Side-chain replacements in an antibody against a phage tail assembly chaperone

The starting design was an antibody Fv set against a helical surface and the C-terminal tail of a Tepidimonas phage tail assembly chaperone protein (E, or 41 or 14), possibly just one domain of it. All structures and binding effects here came from computation, not measurement.

Target: MDQQPATMAPQTVRVQLSSPIEINGAKVGYITMREPVWDDIIAARRNRTADEAERDVLLFASLTETPPEVIRRLPLRDVKRLQKAFDELSGEDFLP

Starting design: VH: QVQLQESGGGLVQPRGSLKLSCAASGFTLSFFTMNWVRQAPGKGLEWVARINSKRNSYATYYADSVRDRFTISRDDSQSMLYLQMNNLKTEDTGIYYCVRFSYLSMELYWGQGTTLTVSS VL: DIQLTQSPSSLAVSAGEKVTMNCKSSQNVFYSDAGINLLAWYRQKPGQSPKLLIYWANELQSGVPDRFTGSGSGTDFTLTISSVQAEDLAVYYCKQSYSLWTFGGGTKLEIK

Predicted complex (target, then binder):
């Protein structure tokens, strides 16, 4: 009788926001981040017109399927929650 | 702010043992693969050991120069990383750093280092 | 085990001169699934921890002056400093991350 590995399923992280935001006319209290892949990291780092902060905004916007302008306006405490979710999901076998 | 602080270095005789510690703060240690890197006086950087994140089952890896003598371990609940060093040799002398990588910044985060001296 | 050989081991130049240093890998460090070379360059100034200059062989890290250029692919890599400045006094290391980490032996740059 074979057992499946406990960690095989793709992961998402639900990021609870400190206060609700509006996305496409709907108020939401959380946004969900998908697991990043190499293409997400490469796209973020090779954007020559963005500084570090704008690269993070665009990366998080892509991973959460949220407009960049919404991410840009988040309180810093919620940006830190997005950073923590990214760290959890990126979990790194491939250290550069 | 990410901070790493090593401790436990000192003077040890050849074939002796010593355990290094690294206190991590400002991030959730269990999310990260951690490394030890050393630098002998006036010499280059040498990667020593790695322990993967909780998600990757804490897998461990060692440089050939330390395999079977050193053991990397972690206690994520206390945000601590360890390096148990046995059968020490004079060539193990150097500054030992715990090191974390970040995909957000592409940067390595280094501690201040702790010095090991192996001398008779 | 992937070995990195850096050359020269040391050099001294005058401020304003161009510097080229090399890093040769014993194995190909090109990760074809992502199309990137897993080779980075670090600068370690006296008494400081290493700082990233170049990642993926040729990508300039944020905050690093554009006088630094990385080039090469596969097994042969080059760091170029187009006009050396006094603050560039340091040891320069390449690092591969294709299989664990390996650092090169370093190139010591002195300013005359």
């Amino acid at each position: 009788m074979d057992q499946q590995p406990a960690t095989m399923a793709p992961q998402t992280v639900r990021v609870q926001l400190s206060s609700p935001i509006e996305i496409n006319g709907a108020k939401v209290g959380y946004i969900t981040m998908r697991e990043p892949v190499w293409d997400d990291i490469i796209a973020a780092r090779r954007n020559r017109t963005a500084d570090e902060a704008e690269r993070d905004v665009l990366l998080f916007a892509s991973l959460t399927e949220t407009p960049p302008e919404v991410i840009r306006r988040l309180p810093l405490r919620d940006v830190k929650r997005l950073q923590k979710a990214f760290d959890e999901l990126s979990g790194e076998d491939f250290l550069p | 702010q990410v901070q790493l602080q090593e401790s436990g270095g000192g003077l040890v005789q050849p074939r002796g043992s010593l355990k290094l510690s690294c206190a991590a703060s400002g991030f959730t240690l269990s999310f990260f693969t951690m490394n030890w890197v050393r630098q002998a006086p006036g010499k280059g950087l040498e990667w020593v050991a790695r322990i993967n994140s909780k998600r990757n089952s804490y897998a461990t890896y060692y440089a050939d120069s330390v395999r079977d003598r050193f053991t990397i371990s972690r206690d994520d609940s206390q945000s601590m990383l360890y390096l148990q060093m046995n059968n020490l040799k004079t060539e193990d002398t150097g500054i030992y750093y715990c090191v974390r990588f970040s995909y957000l910044s592409m940067e390595l985060y280094w501690g201040q280092g702790t010095t090991l001296t192996v001398s008779s | 085990d992937i070995q990195l050989t850096q050359s020269p081991s040391s050099l001294a130049v005058s401020a304003g001169e161009k510097v080229t240093m090399n890093c040769k890998s014993s194995q190909n460090v090109f990760y074809s699934d992502a199309g990137i070379n897993l080779l980075a360059w670090y600068r370690q100034k006296p008494g400081q921890s290493p700082k990233l200059l170049i990642y993926w062989a040729n990508e300039l890290q944020s905050g690093v002056p554009d006088r630094f250029t990385g080039s090469g692919s596969g097994t042969d890599f080059t760091l170029t400093i187009s006009s050396v400045q006094a603050e560039d006094l340091a040891v320069y290391y390449c690092k591969q991350s294709y299989s664990l980490w390996t650092f090169g032996g370093g190139t010591k740059l002195e300013i005359k």

Numbering is sequential along each chain. Binder residues carry VH or VL, and all others are the target's. In CDR-H3, VH Tyr103 and VH Leu104 lay against Phe86, while VH Phe101 covered Leu95 and Pro96 in the tail. VH Phe31 rested on Lys84, Asp87 and Glu88, and VH Arg55 formed a salt bridge with Glu35. The VL domain met Trp38, Ile41 and Ile42 with nonpolar side chains and hydrogen-bonded to Arg45. This was the first working design.

Trial 1 combined VH Thr28 to Asn, VH Phe32 to Ile and VL Glu59 to Asp, and was classed as affinity-neutral in the prediction. VH Ile32 still packed on Asp87, and the shorter VL Asp59 kept the salt bridge to Arg46. VH Arg100 gained a bridge to Asp87, perhaps offsetting lost contacts with Pro96. The working design was unchanged.

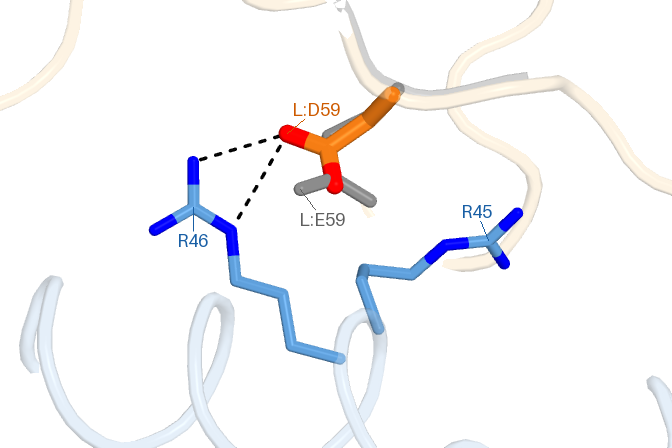
VL Glu59 to Asp near Arg45 and Arg46, with the old side chain gray, the new one orange and target residues blue. Dashes in these pictures mark polar contacts in a single prediction; the text follows the consensus of the predictions, so the two can differ.

When VH Thr33 to Ser and VL Glu59 to Met were modeled in trial 2, the complex was essentially unaffected. Lacking threonine's methyl, VH Ser33 left Leu95 for Asp93. Uncharged VL Met59 gave up the Arg46 salt bridge and lay against Arg48, suggesting that the bridge was dispensable. Neither replacement was kept.

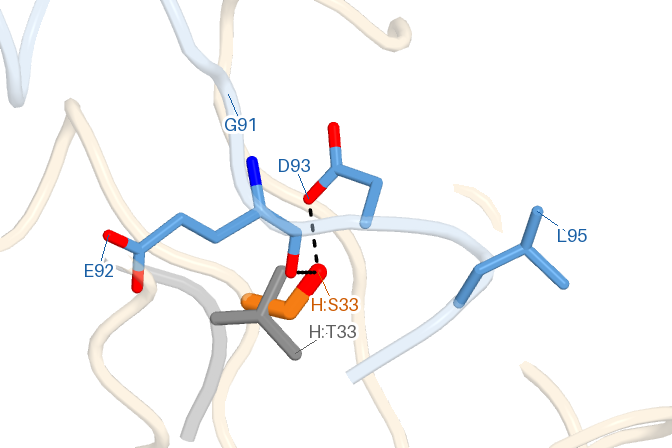
VH Thr33 to Ser beside target residues Gly91, Glu92, Asp93 and Leu95.

All told, the trial 3 variant, with VH Asn52 to Glu, VH Ser53 to Asp and VL Lys95 to Asn, was predicted to bind more weakly. The new carboxylates made only glancing contacts near the acidic Glu92 and Asp93, where repulsion was plausible. VL Asn95 also lost the lysine's hydrogen bond to the backbone of Pro96, the target's last residue. The set was dropped.

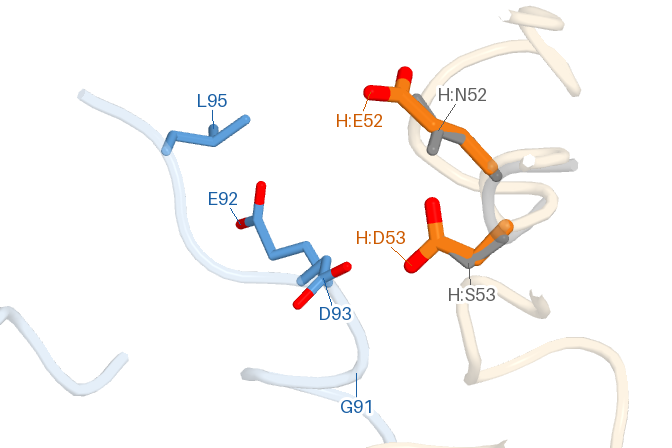
VH Asn52 to Glu and VH Ser53 to Asp near target residues Gly91, Glu92, Asp93 and Leu95.

Grafting VH Ser53 to Arg, VH Phe101 to Leu and VL Ile36 to Val onto the working design in trial 4 left its predicted grip about the same. VH Arg53 reached the Glu88 backbone, and VH Leu101 covered Leu95 and Pro96 as the ring had. The smaller VL Val36 held Trp38 but lost Ile42. Gains and losses apparently balanced, and nothing was retained.

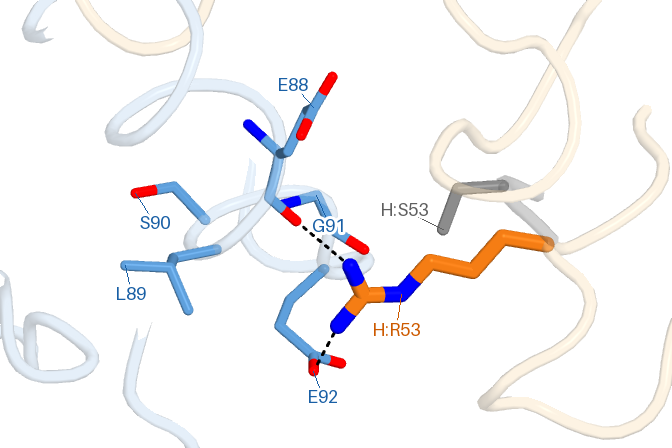
VH Ser53 to Arg along the target stretch from Glu88 to Glu92.

Trial 5 paired VH Phe32 to Lys with VH Tyr103 to His, and its predicted classification was affinity-neutral. VH Lys32 formed salt bridges with Asp87 and Glu92, and VH His103 preserved the hydrogen bond to the Phe94 backbone. VL contacts with Leu95 and Pro96 lapsed, however, and exposed salt bridges often barely repay the cost of shedding water. The working design stood.

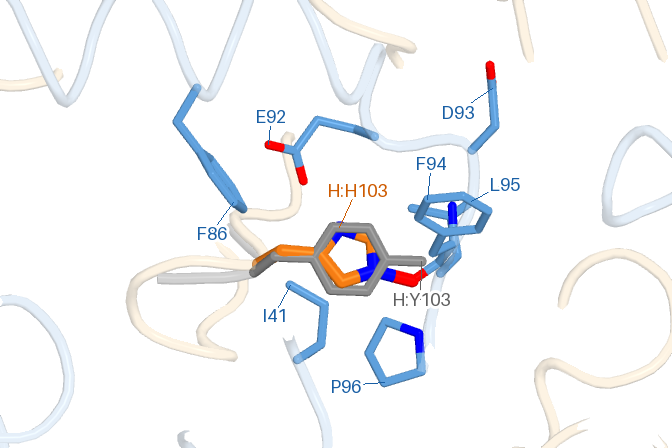
VH Tyr103 to His among Ile41, Phe86 and target residues Glu92 to Pro96.

When VH Asn35 to Gly and VL Ser97 to His were modeled in trial 6, the complex was greatly destabilized. VL Ser97 had hydrogen-bonded to the Leu95 backbone and packed on Pro96, whereas the bulkier histidine only brushed Asp93 and Phe94. VH Gly35 lost a faint contact with Leu95. CDR-H3 contacts with the tail also fell away, suggesting that it had been displaced. Both replacements were discarded.

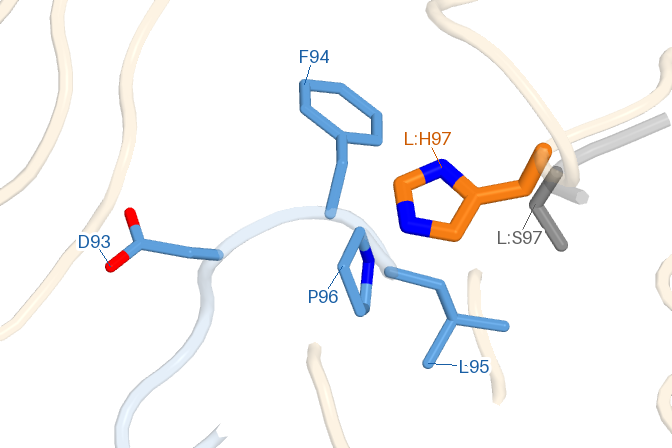
VL Ser97 to His beside the target's tail, Asp93 to Pro96.

All told, the variant of trial 7, VH Phe32 to Ile with VH Asn52 to His, was expected to bind more strongly. VH Ile32 stayed on Asp87, and VH Arg100 again bridged to that residue, but this had also happened in trial 1 without net benefit. VH His52 merely grazed Glu92 instead of Asp93, so the contacts did not explain the gain well. Both replacements entered the working design.

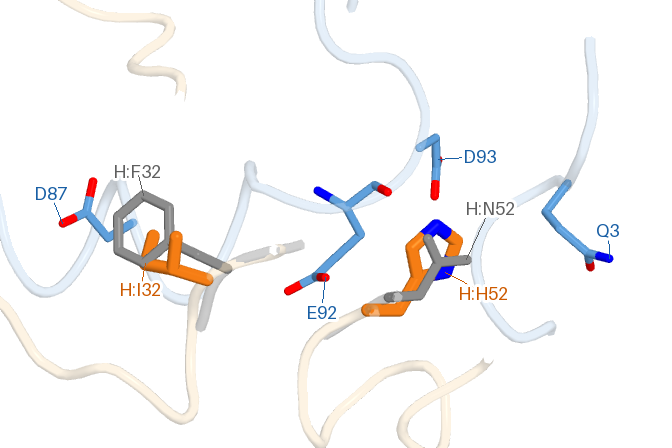
VH Phe32 to Ile and VH Asn52 to His with target residues Asp87, Glu92 and Asp93.

Adding VH Arg55 to Lys and VL Glu59 to Leu in trial 8 left the modeled grip much as it was. Lysine, also long and positive, reproduced the Glu35 salt bridge and the hydrogen bond to the Leu89 backbone. VL Leu59 surrendered a bridge, by then to Arg48, again suggesting that this acid mattered little. Neither was carried forward.

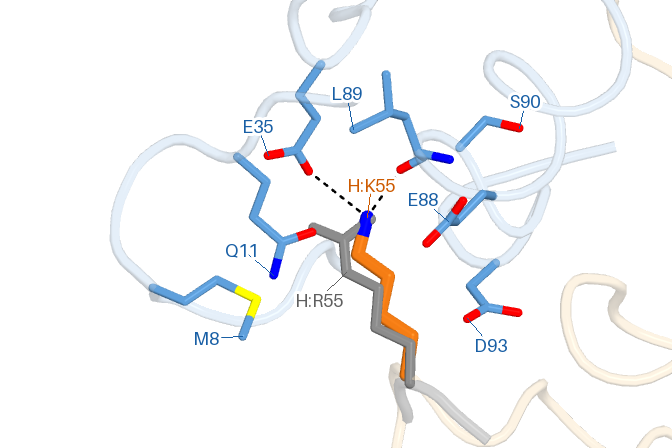
VH Arg55 to Lys near target residues Glu35, Glu88 and Leu89.

Trial 9 brought VH Phe31 to Asn, VH Arg55 to Ser and VL Tyr31 to Phe, a set predicted to be strongly affinity-reducing. VH Ser55, short and neutral, lost Glu35 and Leu89 entirely, and VH Asn31 no longer covered Lys84. VL Phe31 packed on Trp38 and Phe94 just as tyrosine had, so the cost probably lay in VH. The set was rejected.

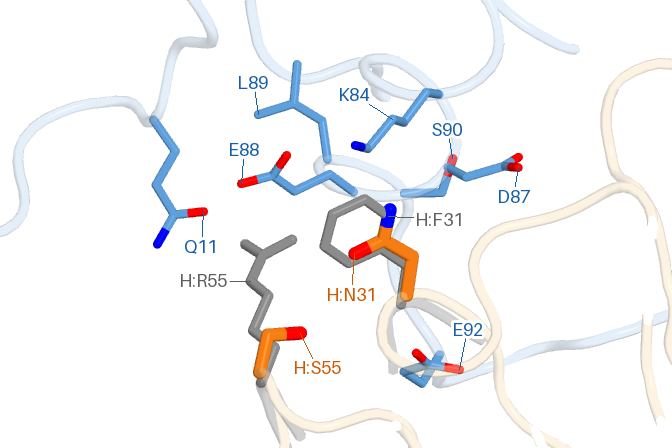
VH Phe31 to Asn and VH Arg55 to Ser with target residues Lys84, Asp87, Glu88 and Leu89.

When VH Phe101 to Trp and VL Tyr55 to Trp were modeled in trial 10, the complex was destabilized. VH Trp101 added Leu95 to its contact with Pro96. In the framework, VL Trp55 still packed on Arg45 but lacked tyrosine's hydrogen bond, and VL Trp56 and VL Gln61 lost hold of that arginine too. Disturbing this cluster may have outweighed the extra packing, and the pair was dropped.

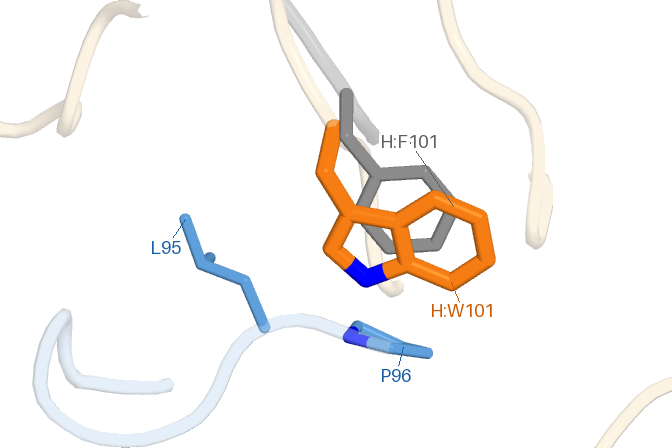
VH Phe101 to Trp beside target residues Leu95 and Pro96.

All told, trial 11's variant, carrying VH Thr33 to Val, VH Tyr103 to Leu and VL Ile36 to Leu, had stronger predicted binding. VH Val33 traded contacts with Gly91 and Leu95 for packing on Glu92, to which VH His52 now hydrogen-bonded. VH Leu103 gave up tyrosine's wider reach and backbone hydrogen bond but sat among Ile41, Phe86 and Phe94, while VL Leu36 reached Ile42 as well as Trp38. Better nonpolar fit was a plausible cause, though no replacement was tested alone. All three joined the working design.

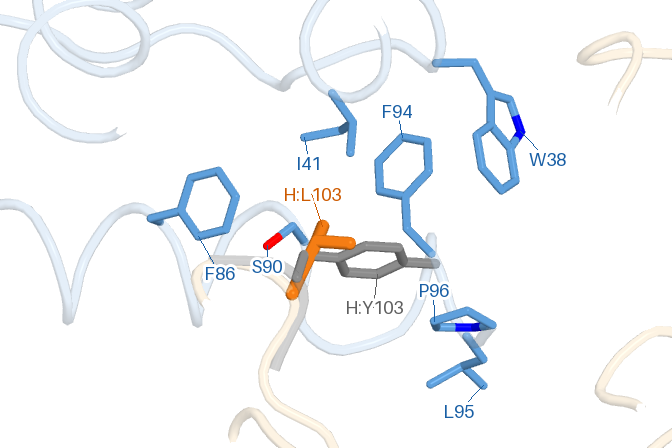
VH Tyr103 to Leu among target residues Trp38, Ile41, Phe86 and Phe94.

Grafting VH Phe101 to Pro and VH Ser105 to Thr onto that design in trial 12 improved its computed grip. VH Pro101 kept Pro96 but released Leu95, and VH Thr105, like the serine, only skimmed Arg45. Nearby, VH Leu104 gained Asp56 and VH Met106 gained Pro96, although VH Leu103 left Phe86. Proline and threonine both restrict the backbone and may have settled CDR-H3 into a favorable shape. Both were kept.

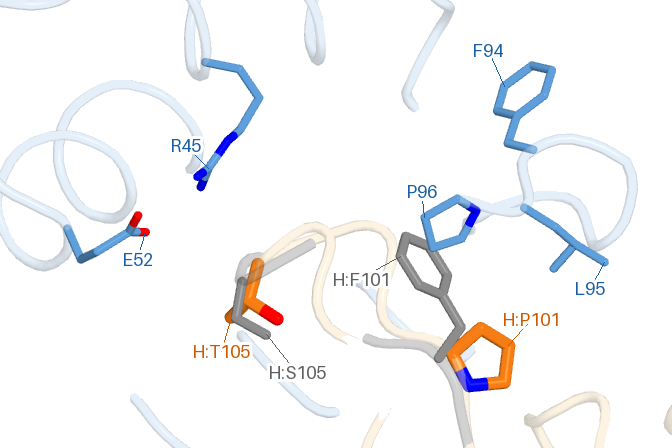
VH Phe101 to Pro and VH Ser105 to Thr with target residues Arg45, Leu95 and Pro96.

In trial 13, VH Phe31 to Tyr with VL Tyr55 to Asp was classed as sharply affinity-reducing by the prediction. VH Tyr31 preserved its packing and added a hydrogen bond to Glu88. VL Asp55, despite its complementary charge, hardly reached Arg45, losing both the ring's packing and the hydrogen bond. As in trial 10, removing this tyrosine was the likelier cause. The working design stayed.

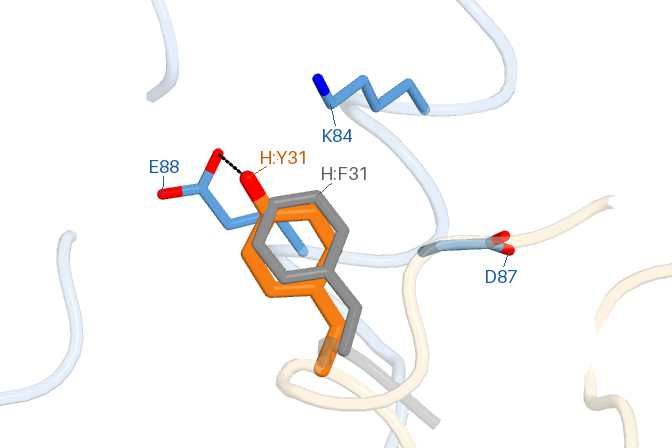
VH Phe31 to Tyr against target residues Lys84, Asp87 and Glu88.

When VH Arg100 to Pro and VL Ser97 to Gly were modeled in trial 14, the complex was severely destabilized, and no reliable binding arrangement emerged. The arginine had bridged to Asp87, and the serine had lightly touched Leu95 and Pro96. Proline cannot form that bridge, and either replacement might have altered a loop's shape, but there were no trustworthy new contacts to judge from. Neither was kept.

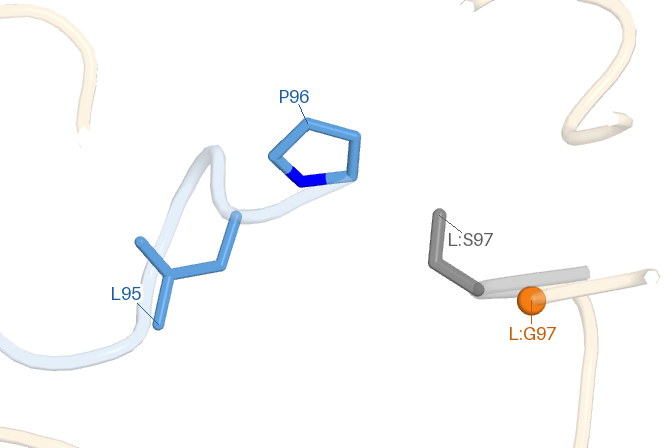
VL Ser97 to Gly beside target residues Leu95 and Pro96.

All told, the trial 15 variant, with VH Phe31 to Ser, VH Ile32 to Ser and VH Leu103 to Ile, was predicted to bind about as well as the working design. The serines gave up Lys84 and Asp87, retaining only Glu88. VH Ile103 added Phe86 and Pro96 to Ile41 and Phe94, which may have compensated. The set was not adopted.

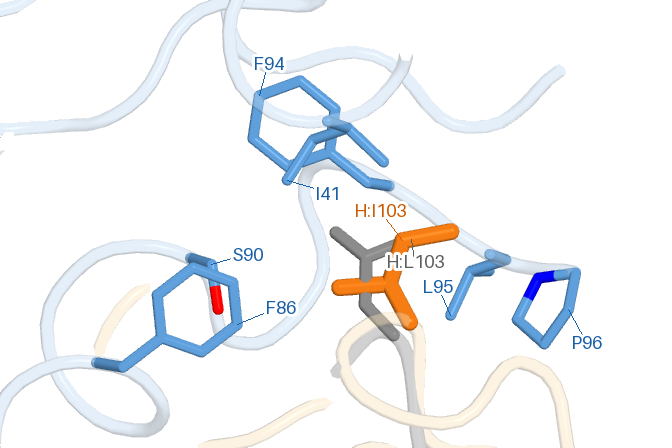
VH Leu103 to Ile among target residues Ile41, Phe86, Phe94 and Pro96.

Introducing VH Asn56 to Leu, VH Leu108 to Tyr and VL Leu36 to Ala in trial 16 greatly loosened the predicted grip. VH Leu56 touched Glu92 but could not hydrogen-bond to it as asparagine had, and VL Ala36 was too short to cover Trp38 and Ile42. These losses probably outweighed the packing that VH Tyr108 gained on Pro96, and the set was discarded.

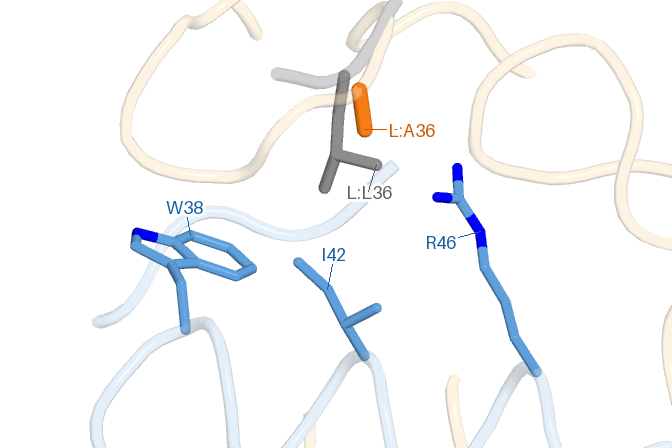
VL Leu36 to Ala near target residues Trp38, Ile42 and Arg46.

The best design overall was that of trial 12, carrying the replacements of trials 7, 11 and 12. Its predicted binding was far better than the start's, and its interface was modeled with confidence.

Final design: VH: QVQLQESGGGLVQPRGSLKLSCAASGFTLSFIVMNWVRQAPGKGLEWVARIHSKRNSYATYYADSVRDRFTISRDDSQSMLYLQMNNLKTEDTGIYYCVRPSLLTMELYWGQGTTLTVSS VL: DIQLTQSPSSLAVSAGEKVTMNCKSSQNVFYSDAGLNLLAWYRQKPGQSPKLLIYWANELQSGVPDRFTGSGSGTDFTLTISSVQAEDLAVYYCKQSYSLWTFGGGTKLEIK

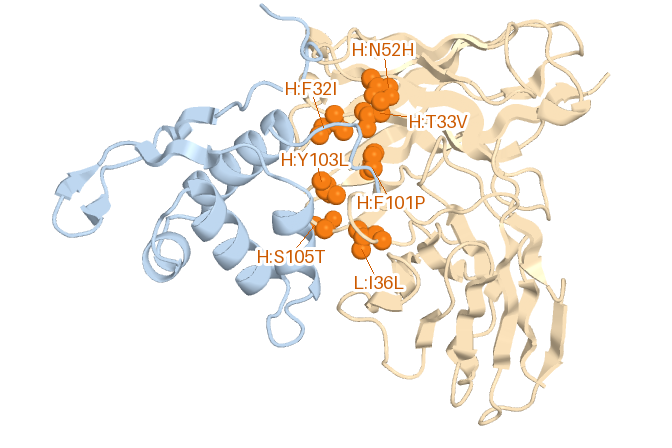
The final complex, with the target pale blue, the binder pale orange and side chains that differ from the start as orange spheres.

Although replacements were only tested in groups, the predictions favored nonpolar cover for the target's hydrophobic surface: leucine at VL 36 and tryptophan at VL 56 over Trp38, Ile41 and Ile42, and branched aliphatic residues at VH 103 and VH 104 against Ile41, Phe60, Phe86 and Phe94. Arg45 was best met by VL Tyr55, supported by VL Gln61. Around the tail, they favored compact VH Val33 and VH Pro101, with VL Lys95 bonding to Pro96. The acidic face suited positive or hydrogen-bonding partners: arginine or lysine at VH 55 for Glu35, VH Arg100 for Asp87, and VH His52 and VH Asn56 for Glu92. VL 59 and VH 32 tolerated varied chemistry. The predictions disfavored sets that put acids near Glu92 and Asp93, cut VH 55 to serine or VL 36 to alanine, or replaced VL Tyr55, VL Ser97 or VH Arg100.